# A nanobody against MazF, mutation by mutation

The target is MazF, a toxin from Bacillus: MILKKGMVKLSENQLVITKHQKLEEWNIRKKELAKNWIENKQSLRGRGIVQGGIYLCELGENLGSEQNSNIGEDRPVIVLSNNTINSTGENIIVAPLSKTLKFRKGTNIPKYRSHYFLFTKKYSFLTYDSAIKAEEMKAVSKVRLNKKLGEISKEDFKRIITRVNGTIS

The starting nanobody is: QVQLQESGGGLVQPGGSLRLSCIASGRTFNTEMMGWFRQVPGKERTFVSGIVLEDDETYYVNSVKGRFTISRDRAKNTVYLQMNSLKPEDTAVYYCAADDSRTGGFYWGQGTQVTVSS

Computed backbone of the complex, before any changes:
């Protein structure tokens, strides 16, 4: 039985040390992914990845406010790239899902125009009600994609693309 | 500045319907959503429904889902709130709102009274 202690406040030096340790652990895993790509490129390249599909993804340990995933705790992502790119390329374009829903003050509307909510009532393959963060879209190698969780509706995908377009225009 | 003018309030029996209208004018460059809040005397304004101007995605608080419908007419720069199956607890002053994405605040209309009374 733990715990009586409240949250421990870490110094900036301790935060740097913790970050460096996470980066080292990710680097070990990243080398494993690099080896897997080199050894299994043909089968990985040929994997059927579909636009609007939600997959677990090894984003890894990144910088600043960039989206991370912990080793063994993959982050769900949605595939944004079209199926021509998905079938012919080695990289795909994704956006991450976050379980943190942020709202405009006093409403249930997403705080940021680039966020779009998906709810577990509609998509039972999601563990949490989630926000797609269009502003954090990125290209990733297919080797980072693990299990497919499901696909979203065409209507929701169209609205997600609207958020993507609003991010770059 | 954005100027908002509401209309359509009134007195109605429980189970009745009203349609609120809000005409927006002035500078809307930083407005990303419009919607409706309501206020009962002595309490804070509370969100009822909103519509995202880019693609008309709609939002509702749980207490009004299935009864209220927000919509808009882009040509008339007007937002509507169709209120069906009205209940006494819907009695309030209803305010049209438009956000200001620079500040996170809202521009408000003058309000329109909705009274649901047996």
């Amino acid at each position: 039985m733990i715990l009586k202690k409240g949250m421990v406040k870490l110094s900036e030096n301790q935060l740097v040390i913790t970050k460096h340790q996470k980066l080292e652990e990710w680097n070990i895993r990243k080398k494993e992914l690099a080896k897997n790509w080199i050894e299994n490129k043909q089968s990985l390249r040929g994997r059927g990845i579909v636009q609007g599909g939600i997959y677990l993804c090894e984003l890894g340990e990144n910088l600043g406010s960039e989206q991370n995933s912990n080793i063994g705790e993959d982050r769900p992502v949605i595939v944004l790239s079209n199926n021509t790119i998905n079938s012919t390329g080695e990289n795909i374009i994704v956006a991450p899902l976050s379980k943190t829903l942020k709202f405009r003050k006093g409403t249930n509307i997403p705080k940021y125009r680039s966020h779009y909510f998906l709810f577990t009532k509609k998509y039972s393959f999601l563990t949490y009600d989630s926000a797609i963060k269009a502003e954090e879209m990125k290209a990733v190698s297919k080797v980072r994609l693990n299990k497919k969780l499901g696909e979203i509706s065409k209507e929701d995908f169209k609205r997600i693309i609207t958020r993507v377009n609003g991010t770059i225009s | 500045q954005v100027q908002l003018q509401e209309s359509g309030g009134g007195l109605v029996q429980p189970g009745g319907s009203l349609r609120l209208s809000c005409i927006a004018s002035g500078r809307t460059f930083n407005t990303e959503m419009m919607g409706w809040f309501r206020q009962v005397p002595g309490k804070e304004r509370t969100f009822v429904s909103g519509i995202v101007l880019e693609d008309d995605e709609t939002y509702y608080v749980n207490s009004v889902k299935g009864r209220f419908t927000i919509s808009r007419d882009r040509a008339k720069n007007t937002v509507y709130l169709q209120m069906n199956s009205l209940k006494p607890e819907d009695t309030a002053v209803y305010y049209c709102a438009a956000d200001d994405s620079r500040t996170g605040g809202f521009y408000w209309g003058q309000g329109t009274q909705v009274t649901v009374s047996s």

The site on MazF comprises a loop from R104 to R113, a strand bearing Y116, and a helix carrying R159, T162 and R163. Residues are numbered sequentially along each chain, without an antibody numbering scheme. Each mutant is built on, and compared with, the best design so far, called the incumbent. All structures and outcomes here are computed, not measured.

## CDR3 and the contacts with the target loop

What does R to S at position 102 do? This CDR3 arginine has no consistent contact with MazF. The mutant is far less likely to bind, by the model, and gets no reliable placement on the target. The contacts don't explain why, though the arginine may help shape CDR3.

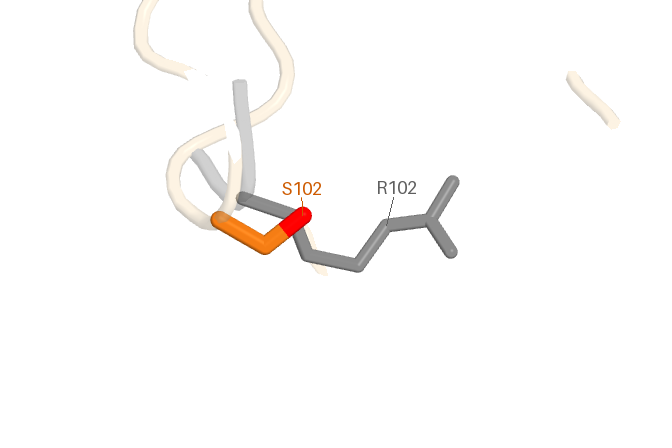
R to S at position 102 has no target residue near enough to draw; in these close-ups the old side chain is gray, the new one orange and the target blue. Each close-up shows one of several predicted models, with close polar atoms joined by dashes; the text follows the consensus of the predictions, so the two can differ.

How does Y to D at position 59 fare? The CDR2 tyrosine lies against the target's N108, I109 and P110. Computed binding falls sharply, and no convincing complex forms. A short, charged aspartate is probably poor cover for the nonpolar isoleucine and proline.

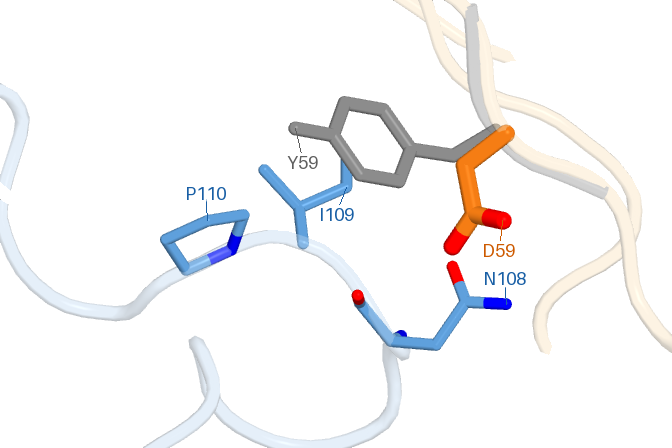
Y to D at position 59 is laid onto the incumbent's pose beside target N108, I109 and P110.

What about E to I at position 32, Y to F at position 59 and D to N at position 99 together? The binder's E32 and D99 both form salt bridges with target R104, E32 also touches R113, and Y59 covers N108 to P110. The combination is expected to hurt badly, leaving the binding mode uncertain. Neutralizing the partners of R104 is a plausible cause, but no mutation can be singled out.

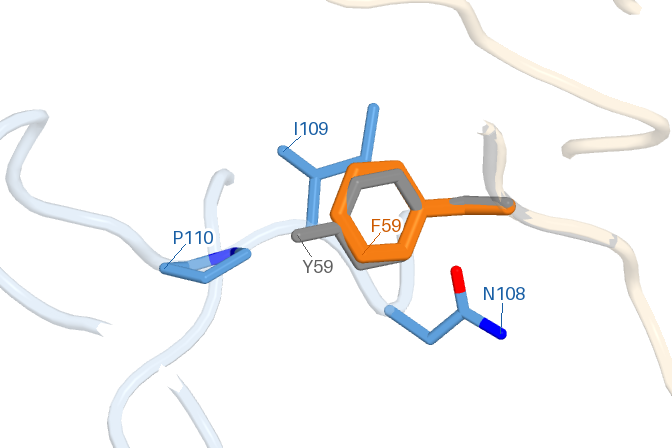
Y to F at position 59 is laid onto the incumbent's pose near target N108, I109 and P110.

## The acids facing R113 and R104

Does E to D at position 54 matter? This CDR2 glutamate rests on the target's R113 and T162 and pairs with R113's charge. Computed binding is essentially unchanged, so the incumbent stays. Aspartate keeps the salt bridge but gives up the packing, which suggests that glutamate's extra length adds little.

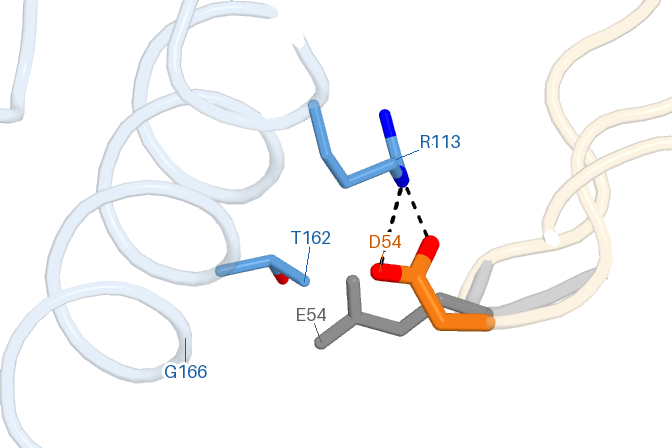
E to D at position 54 is shown with target R113, T162 and G166.

And D to A at position 99? The CDR3 aspartate makes a salt bridge with target R104. This mutation is expected to reduce affinity greatly, and the model cannot dock the mutant with confidence. Alanine has no charge to offer the arginine, so that ion pair probably helps anchor the nanobody.

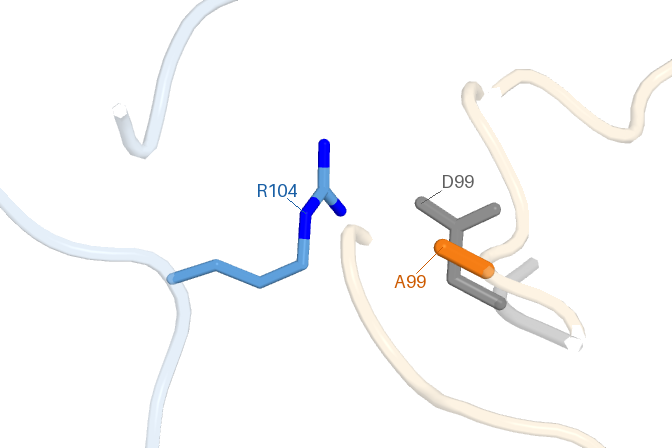
D to A at position 99 is shown with target R104.

## CDR2 between the loop and the helix

What follows from V to L at position 52? The valine only grazes target I109. Computed binding rises steeply, and this mutant becomes the incumbent. Leucine packs properly against I109, its extra carbon apparently closing a gap between nonpolar surfaces.

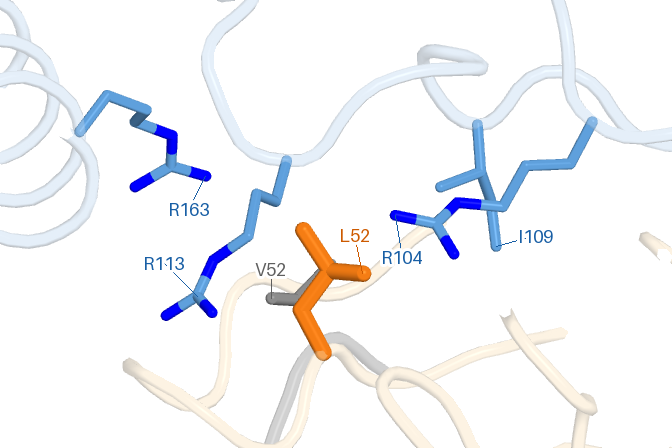
V to L at position 52 is shown among target R104, I109, R113 and R163.

What does E to M at position 54 bring? In the incumbent, the glutamate forms a salt bridge with target R113 and leans on T162. The mutation is expected to enhance affinity and is carried forward. Methionine lies against the target's R113 and R163. Arginine has a hydrocarbon stem beneath its charged tip, and covering those stems may be worth more here than an ion pair.

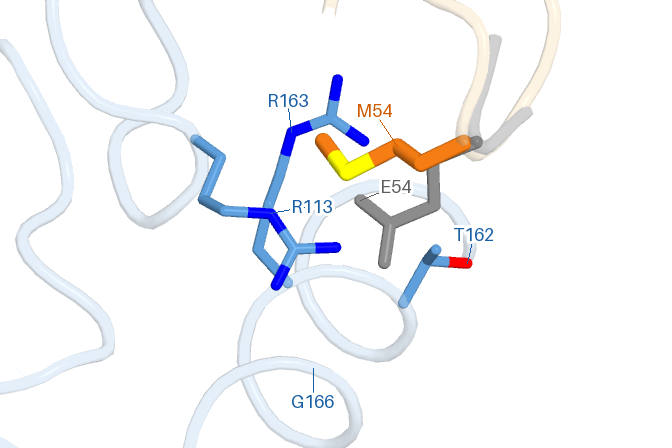
E to M at position 54 is shown with target R113, T162, R163 and G166.

How about L to Y at position 52? The leucine sits against target I109. By the model, this mutant is much less likely to bind. Tyrosine leaves I109 for the target's R113 and R163, and the binder's M54 loses its hold on both. Binder D55 gains packing on target R159, but the ring seems too large for this spot and crowds out its neighbor.

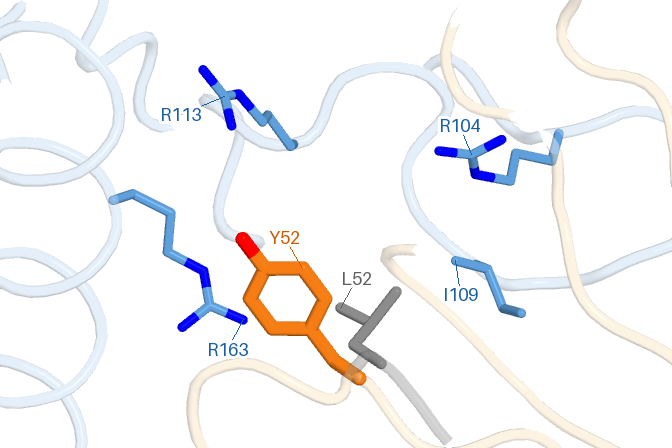
L to Y at position 52 is shown among target R104, I109, R113 and R163.

What if L to Y at position 52 comes with Y to F at position 59 and D to E at position 99? The original residues contact the target's I109, N108 to P110, and R104, respectively. Computed binding drops a long way.

F59 keeps the tyrosine's contacts, and E99 both pairs with and packs against target R104. Binder E57 switches its salt bridge from target R159 to R163 and reaches Y116. Y52 again moves onto R113 and R163, while M54 loses R113. Since Y52 alone does similar damage, it is the likeliest cause.

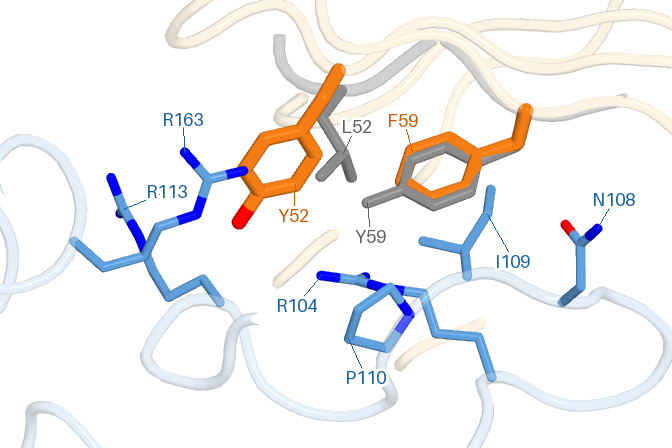
Y to F at position 59 and L to Y at position 52 are shown with target R104, N108, I109, P110, R113 and R163.

What comes of L to S at position 52, M to W at position 54 and E to W at position 57? L52 touches target I109, M54 covers R113 and R163, and E57 rests on R159 and forms a salt bridge with it. The set is expected to reduce affinity severely.

S52 makes no lasting contact. W54 spreads over the target's R113, T162, R163 and G166, and W57 lies on R159 without a salt bridge. Binder F37 picks up target T107, but D55 loses its backbone hydrogen bond with R159. Either the lost I109 contact or the bulky rings could be responsible.

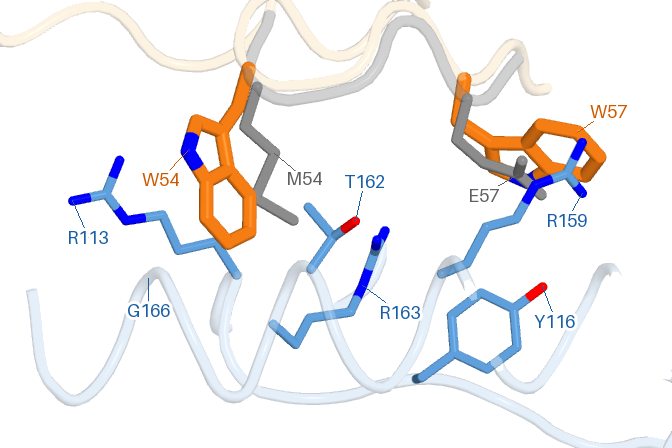
M to W at position 54 and E to W at position 57 are shown with target R113, Y116, R159, T162, R163 and G166.

## Along the loop from R104 to R113

How do G to W at position 50, Y to M at position 59 and F to S at position 106 fare together? Binder G50 just brushes target I109, Y59 covers N108 to P110, and F106 skims K105 and T107. The mutant is far less likely to bind, by the model, which finds no dependable pose. Tryptophan may not fit where glycine sat, though the other mutations could share the blame.

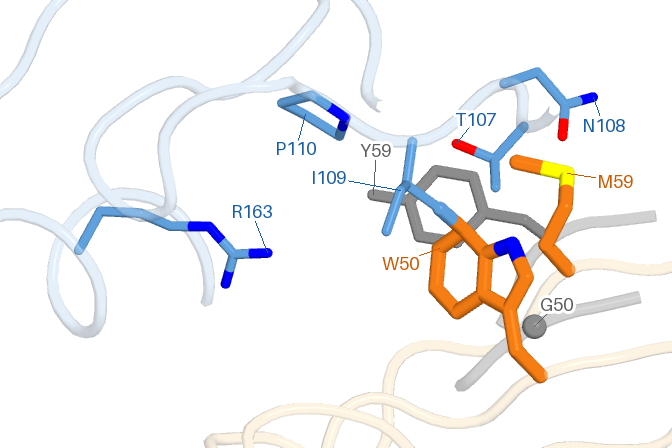
Y to M at position 59 and G to W at position 50 are shown with target T107, N108, I109, P110 and R163.

What is the effect of E to R at position 32? This CDR1 glutamate lies against the target's R104 and R113, with a salt bridge to R104. Computed binding plunges, and the nanobody's placement becomes uncertain. Putting a positive charge among arginines probably turns attraction into repulsion.

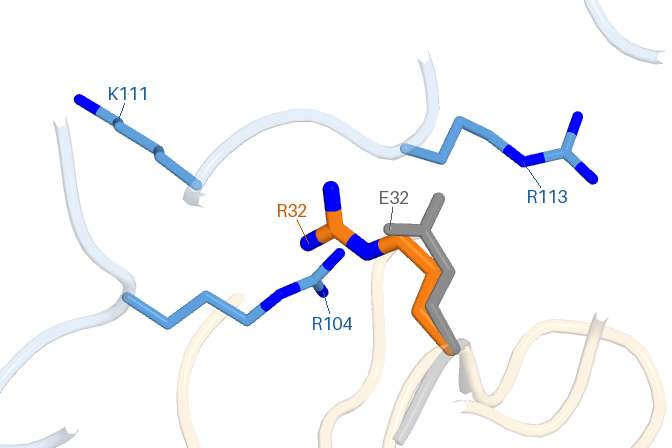
E to R at position 32 is laid onto the incumbent's pose near target R104, K111 and R113.

And Y to R at position 59? The tyrosine spans the target's N108, I109 and P110. This mutation is expected to hurt, so the incumbent stands. Arginine hydrogen-bonds to the N108 backbone and still touches N108 and I109, but misses P110. Binder M33 also loses target I109, and E57 trades R159 for R163. The new hydrogen bond apparently cannot replace a flat ring on this nonpolar patch.

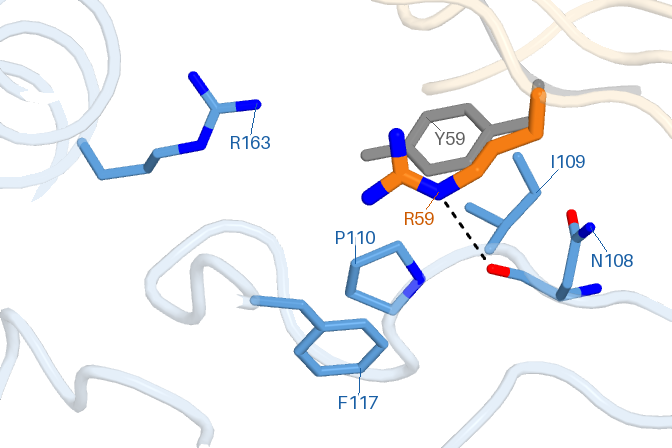
Y to R at position 59 is shown with target N108, I109, P110, F117 and R163.

## The helix and the neighboring strand

What happens with N to S at position 30, E to L at position 57 and Y to F at position 59? Binder N30 has no regular partner, E57 packs and pairs with target R159, and Y59 covers N108 to P110. Computed binding goes up, and all three mutations enter the incumbent.

S30 stays clear of the target, and F59 keeps the ring's contacts without a hydroxyl. L57 gives up the salt bridge but packs against both Y116 and R159 on the target. That nonpolar contact could explain the gain, although none of these mutations is tested alone.

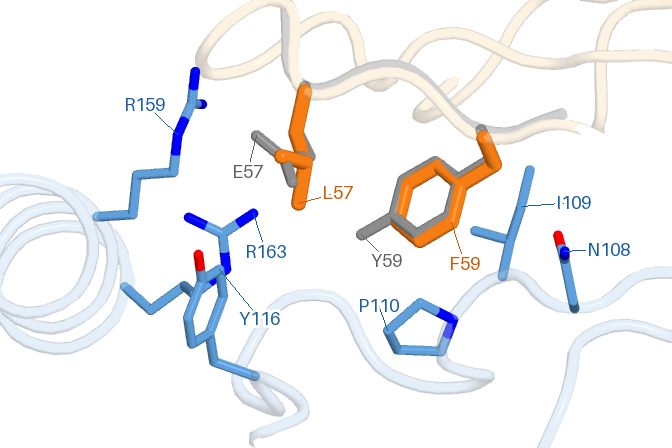
Y to F at position 59 and E to L at position 57 are shown with target N108, I109, P110, Y116, R159 and R163.

Does D to E at position 55 make a difference? The aspartate forms salt bridges with the target's R159 and R163, plus a backbone hydrogen bond with R159. The mutation is expected to reduce affinity. Glutamate keeps those interactions, but binder M54 loses target T162 and R163, and L57 loses Y116. The longer side chain may nudge its neighbors off the surface.

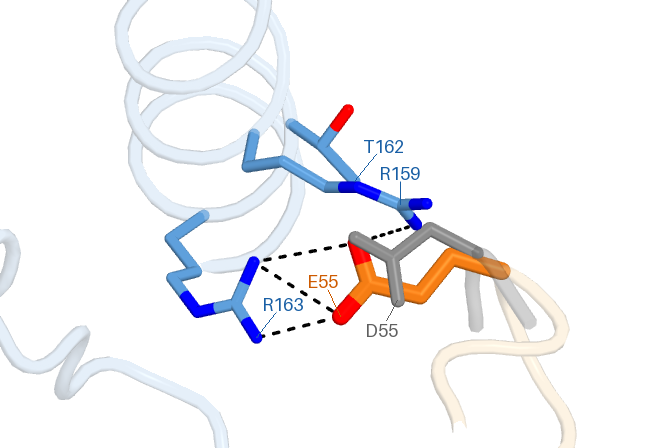
D to E at position 55 is shown with target R159, T162 and R163.

What about M to W at position 33, G to W at position 50 and D to Q at position 55? Binder M33 rests on target I109, G50 only skirts it, and D55 pairs with R159 and R163. The combination is expected to hurt greatly, and no trustworthy complex emerges. Crowding around I109 and the loss of D55's charge are both plausible causes.

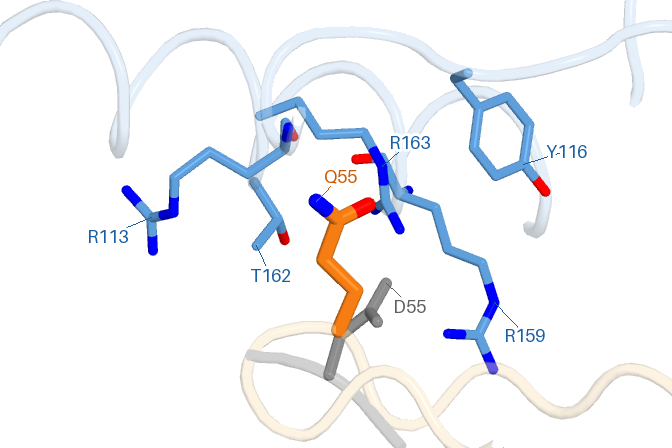
D to Q at position 55 is laid onto the incumbent's pose near target R113, Y116, R159, T162 and R163.

How do D to G at position 55, D to S at position 56 and F to L at position 106 turn out? Binder D55 engages target R159 and R163, D56 lightly touches R159, and F106 grazes K105 and T107. By the model, binding becomes much less likely, with no settled pose. Stripping negative charge from beside the helix's arginines may be the problem, but the effects cannot be separated.

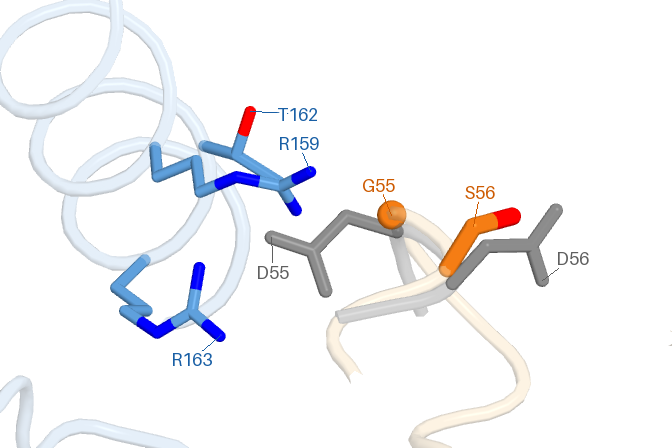
D to G at position 55 and D to S at position 56 are laid onto the incumbent's pose near target R159, T162 and R163.

What does M to F at position 54 do? The methionine now lies across the target's R113, T162 and R163. Computed binding holds about level, and methionine is retained. Phenylalanine touches the same residues, suggesting that nonpolar cover matters more here than exact shape.

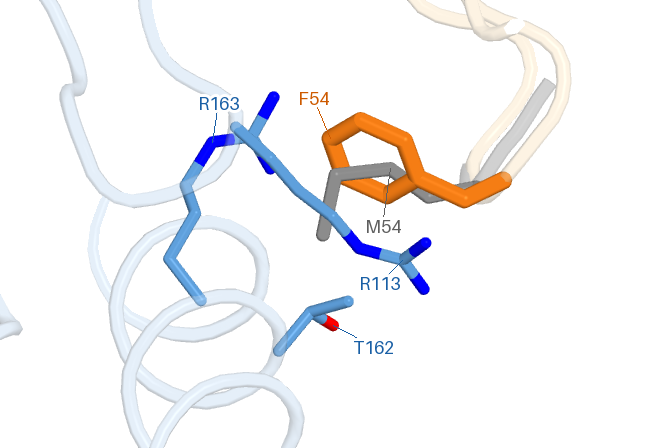
M to F at position 54 is shown with target R113, T162 and R163.

## What MazF wants from a binder

The best design overall carries N to S at position 30, V to L at position 52, E to M at position 54, E to L at position 57 and Y to F at position 59. Its modelled interface is confident, and it is predicted to bind far better than the starting nanobody.

Its sequence is: QVQLQESGGGLVQPGGSLRLSCIASGRTFSTEMMGWFRQVPGKERTFVSGILLMDDLTFYVNSVKGRFTISRDRAKNTVYLQMNSLKPEDTAVYYCAADDSRTGGFYWGQGTQVTVSS

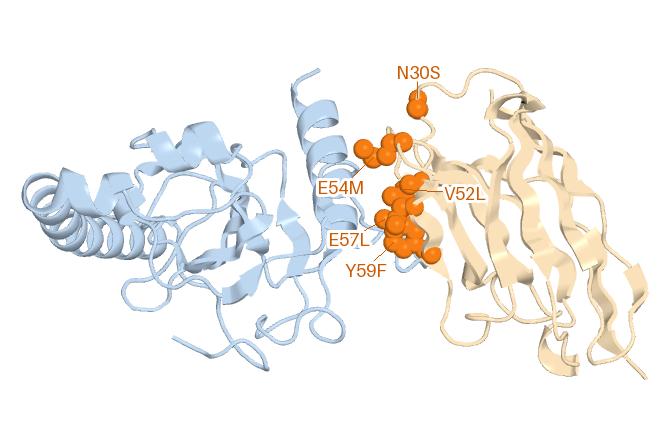
The final complex shows the target in pale blue and the binder in pale orange, with side chains that differ from the start as orange spheres.

The predictions favor acids at selected spots on this arginine-rich site. The binder's E32 and D99 pair with target R104, E32 also pairs with R113, and the short D55 engages R159 and R163.

Elsewhere they favor nonpolar side chains of the right size: leucine at binder position 52 against target I109, methionine or phenylalanine at 54 over R113, T162 and R163, and an aromatic ring at 59 over N108 to P110. Leucine at 57, against Y116 and R159, looks useful, though the evidence comes from a combined mutant. The binder's M33 and F47 add packing on the target loop, and Y60 makes a backbone hydrogen bond with N108.

The predictions argue against reversing the binder's charge at 32, removing it at 99, lengthening the acid at 55, placing a charge at 59 or putting tyrosine at 52. Every mutant containing a new tryptophan also scores poorly, though always alongside other mutations. R102 appears worth keeping, even without a steady contact with MazF.